The nanobody covers a largely helical patch on its target, a STAS domain-containing protein from Streptomycetaceae. One target helix offers a hydrophobic face flanked by charged residues and ends in exposed backbone groups, while neighbouring loops and a second helix extend the surface. In the starting design, CDR3 lies over the hydrophobic face, and CDR1 and CDR2 gather around the helix end. All structures and binding outcomes here come from a model, and none has been measured.

Target sequence: MTTHQPQPAAPGPLPVIAPHGDFDEDTLPPLEAQVREAVNAHGGLILDAANITFGDSTFLRLIMTTHQEADLRIAAPSPAITRLISIVGADQVLNIHPTVEAARSA

Starting nanobody: QVQLVETGGGLVQPGGSLRLSCTASGFTISDFKMRWVRQAPGKGLEWLSGIAARSGYTTYADSVKGRFTISRDNAKNTLYLQMNSLQPDDTAVYFCAAFGVIDDSGGDGFEILNYWGQGTQVTVSS

Modelled complex:
Amino acid sequence: MTTHQPQPAAPGPLPVIAPHGDFDEDTLPPLEAQVREAVNAHGGLILDAANITFGDSTFLRLIMTTHQEADLRIAAPSPAITRLISIVGADQVLNIHPTVEAARSA
Amino acid sequence: QVQLVETGGGLVQPGGSLRLSCTASGFTISDFKMRWVRQAPGKGLEWLSGIAARSGYTTYADSVKGRFTISRDNAKNTLYLQMNSLQPDDTAVYFCAAFGVIDDSGGDGFEILNYWGQGTQVTVSS
């Protein structure tokens, strides 16, 4: 991004992205594209993590950089994703909610 | 050496206004997600507002939406919080915080950076 002009946030709720399965460097690109589109169009997203069964360091980097650059809310993370977030101390900085509905009203 | 310094706190009557400033050194604030957080006496931390890295997209807690405005001046490396219609339950220590992610070595790893200021006291008293 060589030039940035602020735009008003789009009205309405943040989009929900609900990926399934394992995410690593080979499987991440479609999710990354969805996340980038949501950030560009809405300033953020709700990530429904209930069906994410695995995430490696490339997945975690996407989460952290998205949180840095946008309004990222994480809903219903699986035990595996909860542990991943906790290992790096990110549970104290990320917006984590038990359900999608809770994330909407945050 | 990284530092965040909040200024602009003080005593104000209910209904009044204050503008808080947070001047950063050692990093560029537009590369970081900047936030305002407060802690009322005897209570935990309450997130208030954030401004995203680069794009500058802003978010607000429901408790302050419409009364508080976050902004940044990249040329002065300074974050602001304009607080209007202040009430006694806004009494707290107000903190500026910065969140960022950097690569450790050529993009294979990364490091989370989470910096805090010392806080500035805001007291709203009738």

Residues are numbered sequentially along each chain, not by an antibody scheme. Every substitution is in the binder and is compared with the current lead, initially the starting design.

## Trial 1: F110W/N114R

F110W/N114R is predicted to weaken binding. In the lead, F110 rests on target L60 and R61, and N114 grazes target V93. The variant cannot be placed reliably, and either the larger ring or the new charge could be responsible.

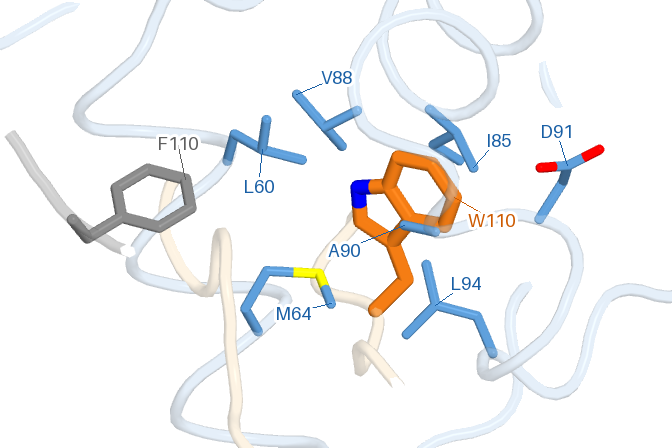
F110W overlaid on the earlier pose, with the old side chain gray, the new one orange and target residues, including L60, M64 and V88, blue. The close-ups each come from a single predicted structure, whose polar contacts are dashed; the text goes by what most predictions agree on, which may be fewer bonds.

## Trial 2: F99L/F110Y

With F99L/F110Y, predicted binding is far weaker, and the pose is uncertain. F99 normally sits among target M64, H67, Q68 and V93. Leucine may underfill that space, while tyrosine at 110 brings a hydroxyl toward nonpolar target L60.

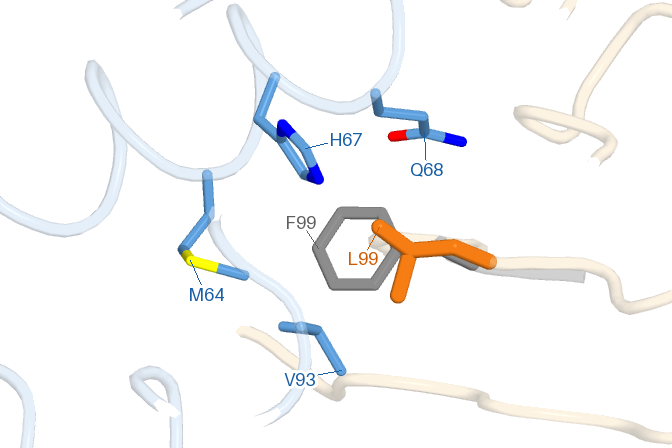
F99L among target M64, H67, Q68 and V93.

## Trial 3: S55H/Y57T

S55H/Y57T is much less likely to bind, by the model, which finds no dependable pose. S55 only brushes target E69, but Y57 lies against target G43 and D71. Threonine may be too short to reach them, or histidine may crowd the loop.

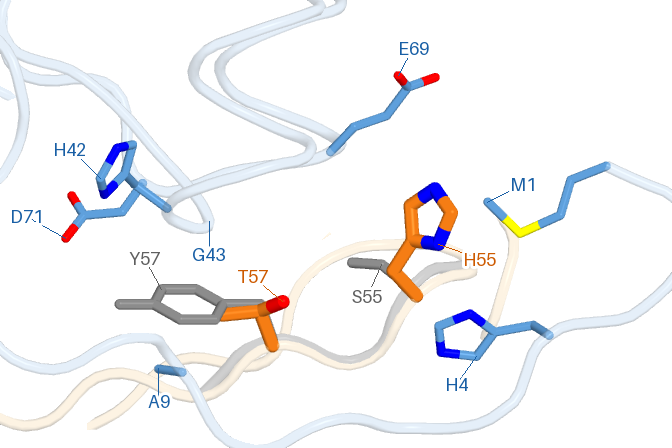
S55H/Y57T overlaid on the earlier pose, near target G43, E69 and D71.

## Trial 4: Y57M/G106D

Y57M/G106D is predicted to strengthen binding and becomes the current lead. M57 keeps the tyrosine's contact with target G43, though here not with D71, and position 106 has no stable contact before or after. Flexible methionine may fit this edge better, but the contacts alone do not explain the gain.

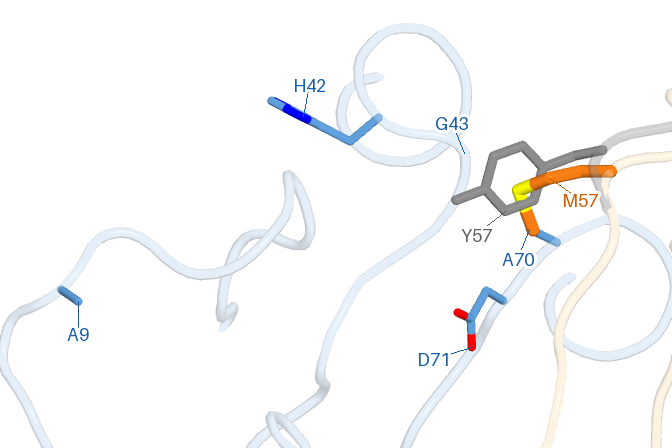
Y57M beside target G43, A70 and D71.

## Trial 5: N114I

Predicted binding is stronger with N114I, which is carried forward. Both side chains touch target V93 in this background, so the likely benefit is a hydrocarbon replacing a polar amide against valine. Binder R35 also gains contact with that valine, while the V101 backbone loses its hydrogen bond to target Q68.

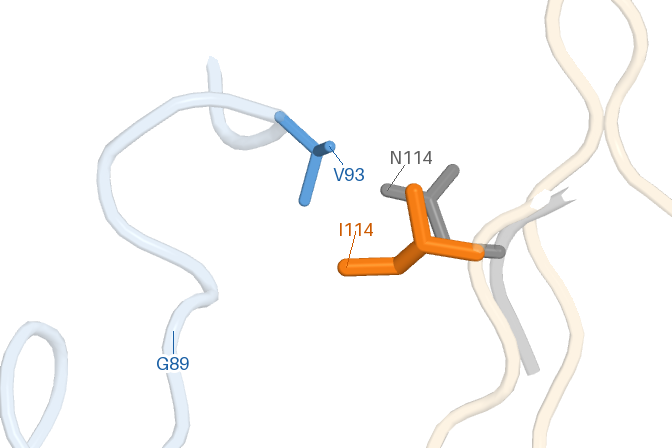
N114I beside target G89 and V93.

## Trial 6: G100Y/I114V

G100Y/I114V is predicted to weaken binding sharply, leaving no trustworthy pose. G100 lies at the fringe of target Q68, where tyrosine could clash or distort CDR3. Valine at 114 also offers target V93 less surface than isoleucine does.

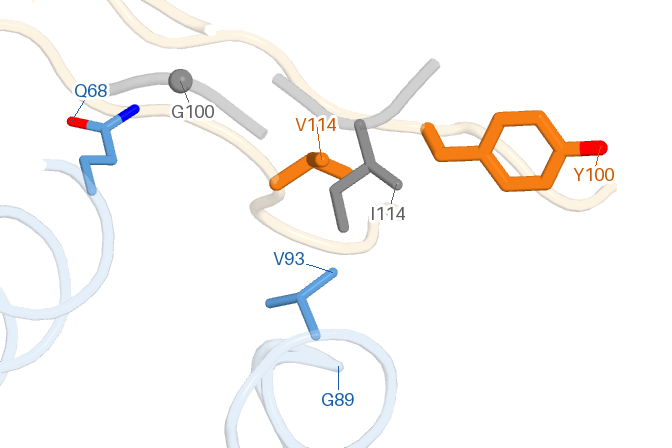
G100Y/I114V with target Q68, G89 and V93.

## Trial 7: M57H/V101Y

By the model, M57H/V101Y is far less likely to bind. The lead's M57 touches target G43, A70 and D71, and V101 fits against target M64, T65 and Q68. Tyrosine may be too large there, but the pose is unresolved and the more polar histidine may contribute.

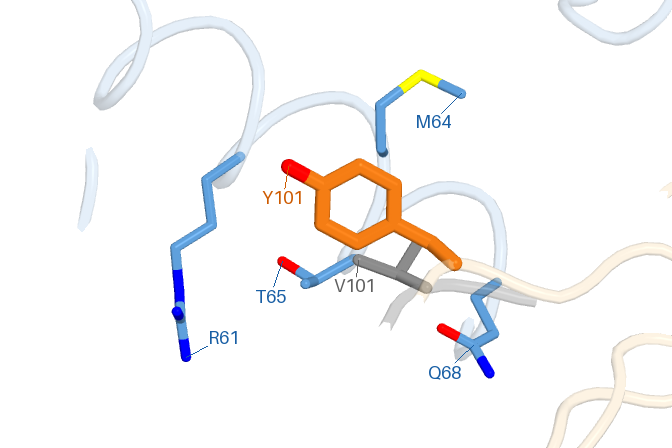
V101Y with target R61, M64, T65 and Q68.

## Trial 8: F99H/F110H

F99H/F110H makes predicted binding much weaker, with no reliable placement. The two phenylalanines cover the target helix around M64 and L60, respectively. Histidine keeps a ring but is smaller and more polar, suggesting that at least one site needs hydrophobic bulk.

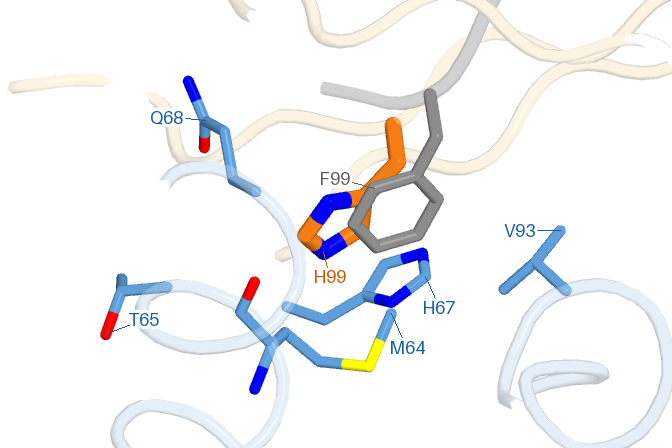
F99H among target M64, H67, Q68 and V93.

## Trial 9: D31N/A52V

D31N/A52V is more likely to bind, by the model, and becomes the current lead. N31 retains the backbone hydrogen bond to target Q68, while V52 touches target A70 as well as E69. The gain could come from fuller packing, from removing a negative charge near an acidic patch, or from both.

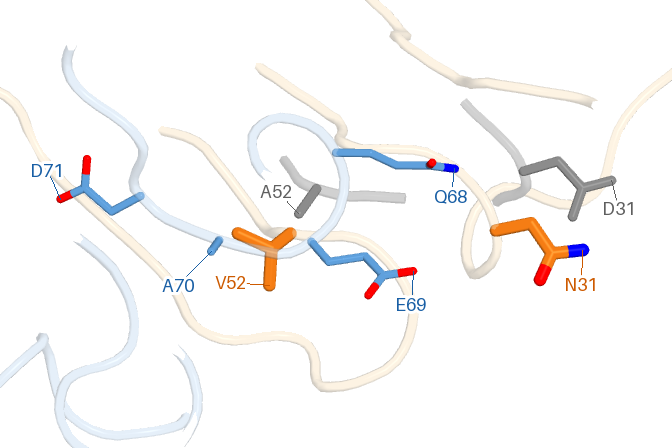
D31N/A52V beside target Q68, E69, A70 and D71.

## Trial 10: F99L/V101E

Predicted binding is far weaker for F99L/V101E, and no clear pose emerges. F99 and V101 both lean on target M64 and Q68. Shrinking one and charging the other probably spoils that shared packing, though their effects cannot be separated.

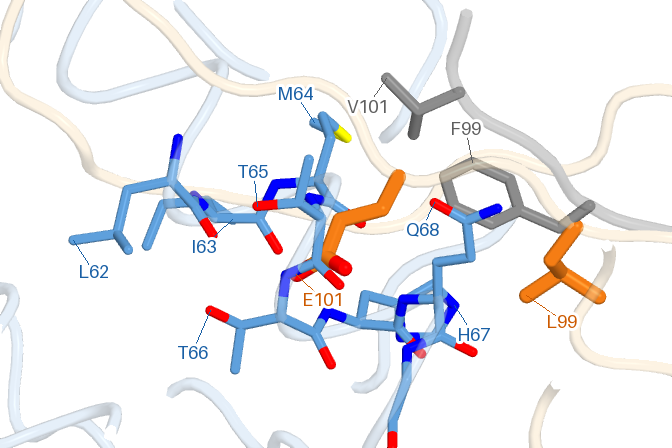
F99L/V101E overlaid on the earlier pose, along target M64, T65, H67 and Q68.

## Trial 11: A53R

A53R is predicted to weaken binding. Arginine keeps alanine's packing and backbone hydrogen bond with target Q68, adds another hydrogen bond to it, and forms a salt bridge with target E69. However, binder R54 trades its own bridge to that glutamate for a backbone hydrogen bond, and N31 loses its bond to target Q68. The new contacts seem to displace more useful ones.

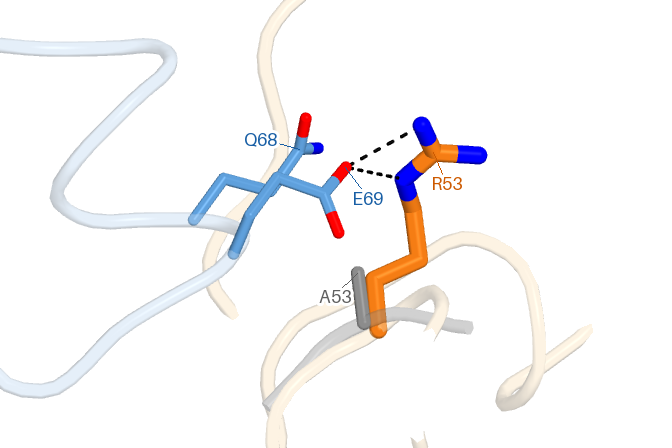
A53R beside target Q68 and E69.

## Trial 12: M57Y

Restoring tyrosine with M57Y gives weaker predicted binding. Contact with target G43 remains and that with D71 is lost, although binder R35 gains a hydrogen bond to target H67. This single substitution supports methionine's part in the gain of trial 4, perhaps through a more adaptable fit.

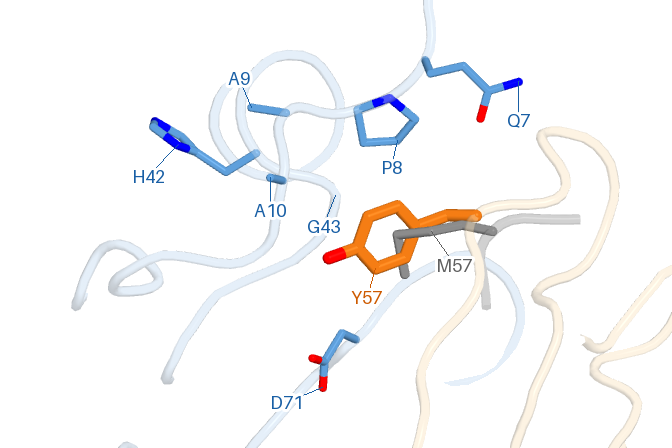
M57Y near target Q7, A9, G43 and D71.

## Trial 13: D104L

D104L leaves predicted binding about the same, so the lead keeps D104. Neither residue holds a lasting contact with the target, which probably explains why swapping a charge for a hydrocarbon matters so little.

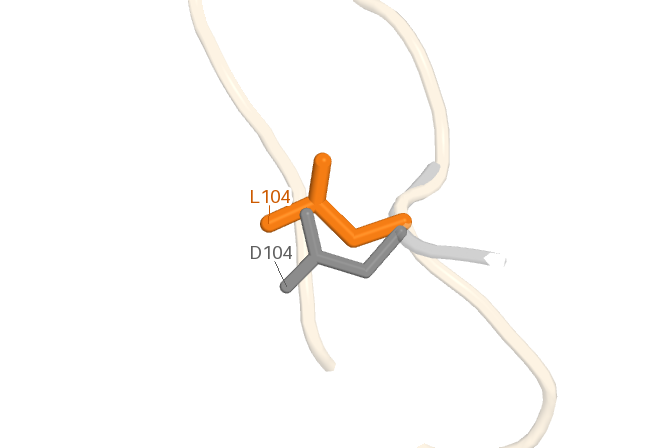
D104L, with no target residue close enough to draw.

## Trial 14: T59V/V101L

The model rates T59V/V101L less likely to bind. V59 still touches target D71 but has no hydroxyl to offer it. L101 keeps target M64 and T65 and loses Q68, so a poorer shape at 101 and lost polarity at 59 are both plausible causes.

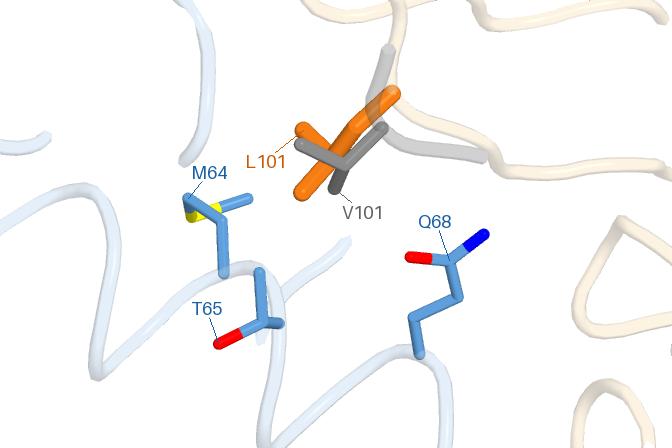
V101L against target M64, T65 and Q68.

## Trial 15: R35K/M57L

Predicted binding is essentially unchanged by R35K/M57L, and the current lead stands. Lysine drops arginine's hydrogen bond to the target V93 backbone, and leucine touches target G43 without D71. Those two lost contacts appear dispensable, unless the substitutions offset each other.

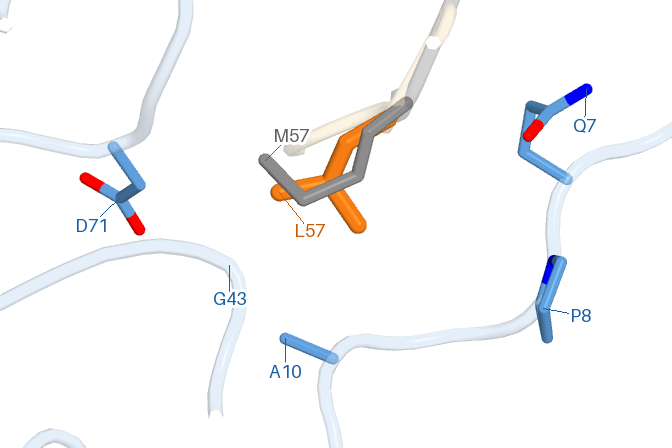
M57L near target Q7, G43 and D71.

## Trial 16: A53D/R54H

A53D/R54H is predicted to weaken binding greatly, and its placement is uncertain. In the lead, A53 pairs backbone to backbone with target Q68, and R54 forms a salt bridge with target E69. Adding an acid while removing the arginine probably turns attraction to that glutamate into repulsion.

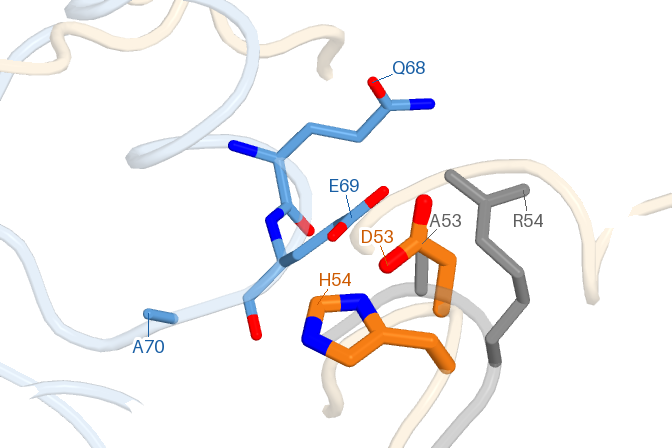
A53D/R54H overlaid on the earlier pose, beside target Q68, E69 and A70.

## Trial 17: K33L/G56R

K33L/G56R is much less likely to bind, by the model, and the pose shifts. Leucine still rests on target H67 and Q68 but cannot make lysine's hydrogen bonds to the backbone of target H67 and A70. G56 skims target Q7, whereas R56 finds no stable partner. The lost bonds are a likely cause, though replacing glycine could also reshape CDR2.

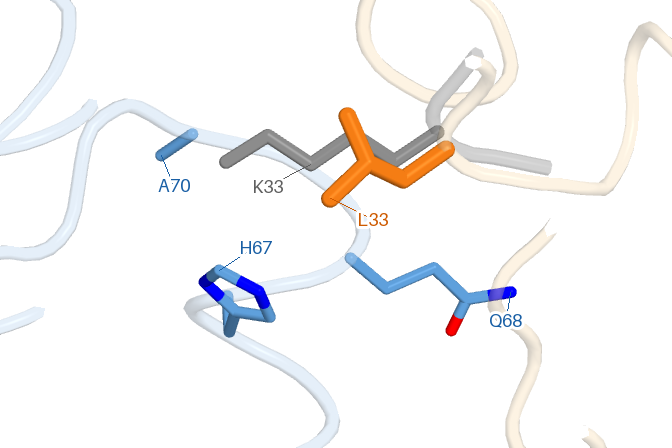
K33L beside target H67, Q68 and A70.

## The resulting design and the target's preferences

The best design is the lead from trial 9, carrying D31N/A52V/Y57M/G106D/N114I. Its predicted binding is far stronger than that of the starting design, and its interface is modelled with confidence.

Final nanobody: QVQLVETGGGLVQPGGSLRLSCTASGFTISNFKMRWVRQAPGKGLEWLSGIVARSGMTTYADSVKGRFTISRDNAKNTLYLQMNSLQPDDTAVYFCAAFGVIDDSDGDGFEILIYWGQGTQVTVSS

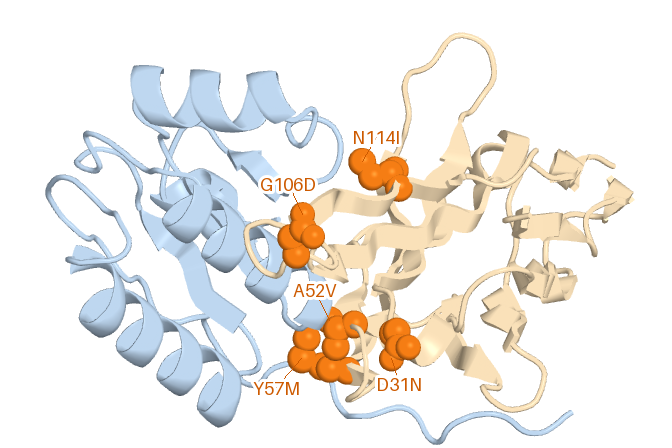
The whole final complex, with the target pale blue, the binder pale orange and side chains that differ from the start as orange spheres.

The predictions favor a hydrophobic CDR3 over target L60, M64, V88 and V93: phenylalanine at binder positions 99 and 110, compact valine at 101, and isoleucine at 112 and 114. Of these, only I114 is supported by a single substitution. I112 is untested, and the others rest on paired changes.

Around the helix end, they favor specific polar partners: binder K33 for the backbone of target H67 and A70, and R54 for target E69, with a small A53 against target Q68. Binder N31 and V52 are favored as a pair. At binder position 57, methionine is preferred to tyrosine against target G43, and leucine appears tolerated.

The predictions argue against polar or differently sized replacements in the CDR3 cluster, a bulky residue at 100, a charge at 53, and the loss of K33 or R54, although most of these warnings come from paired substitutions. An added contact is worth checking for the existing ones it displaces.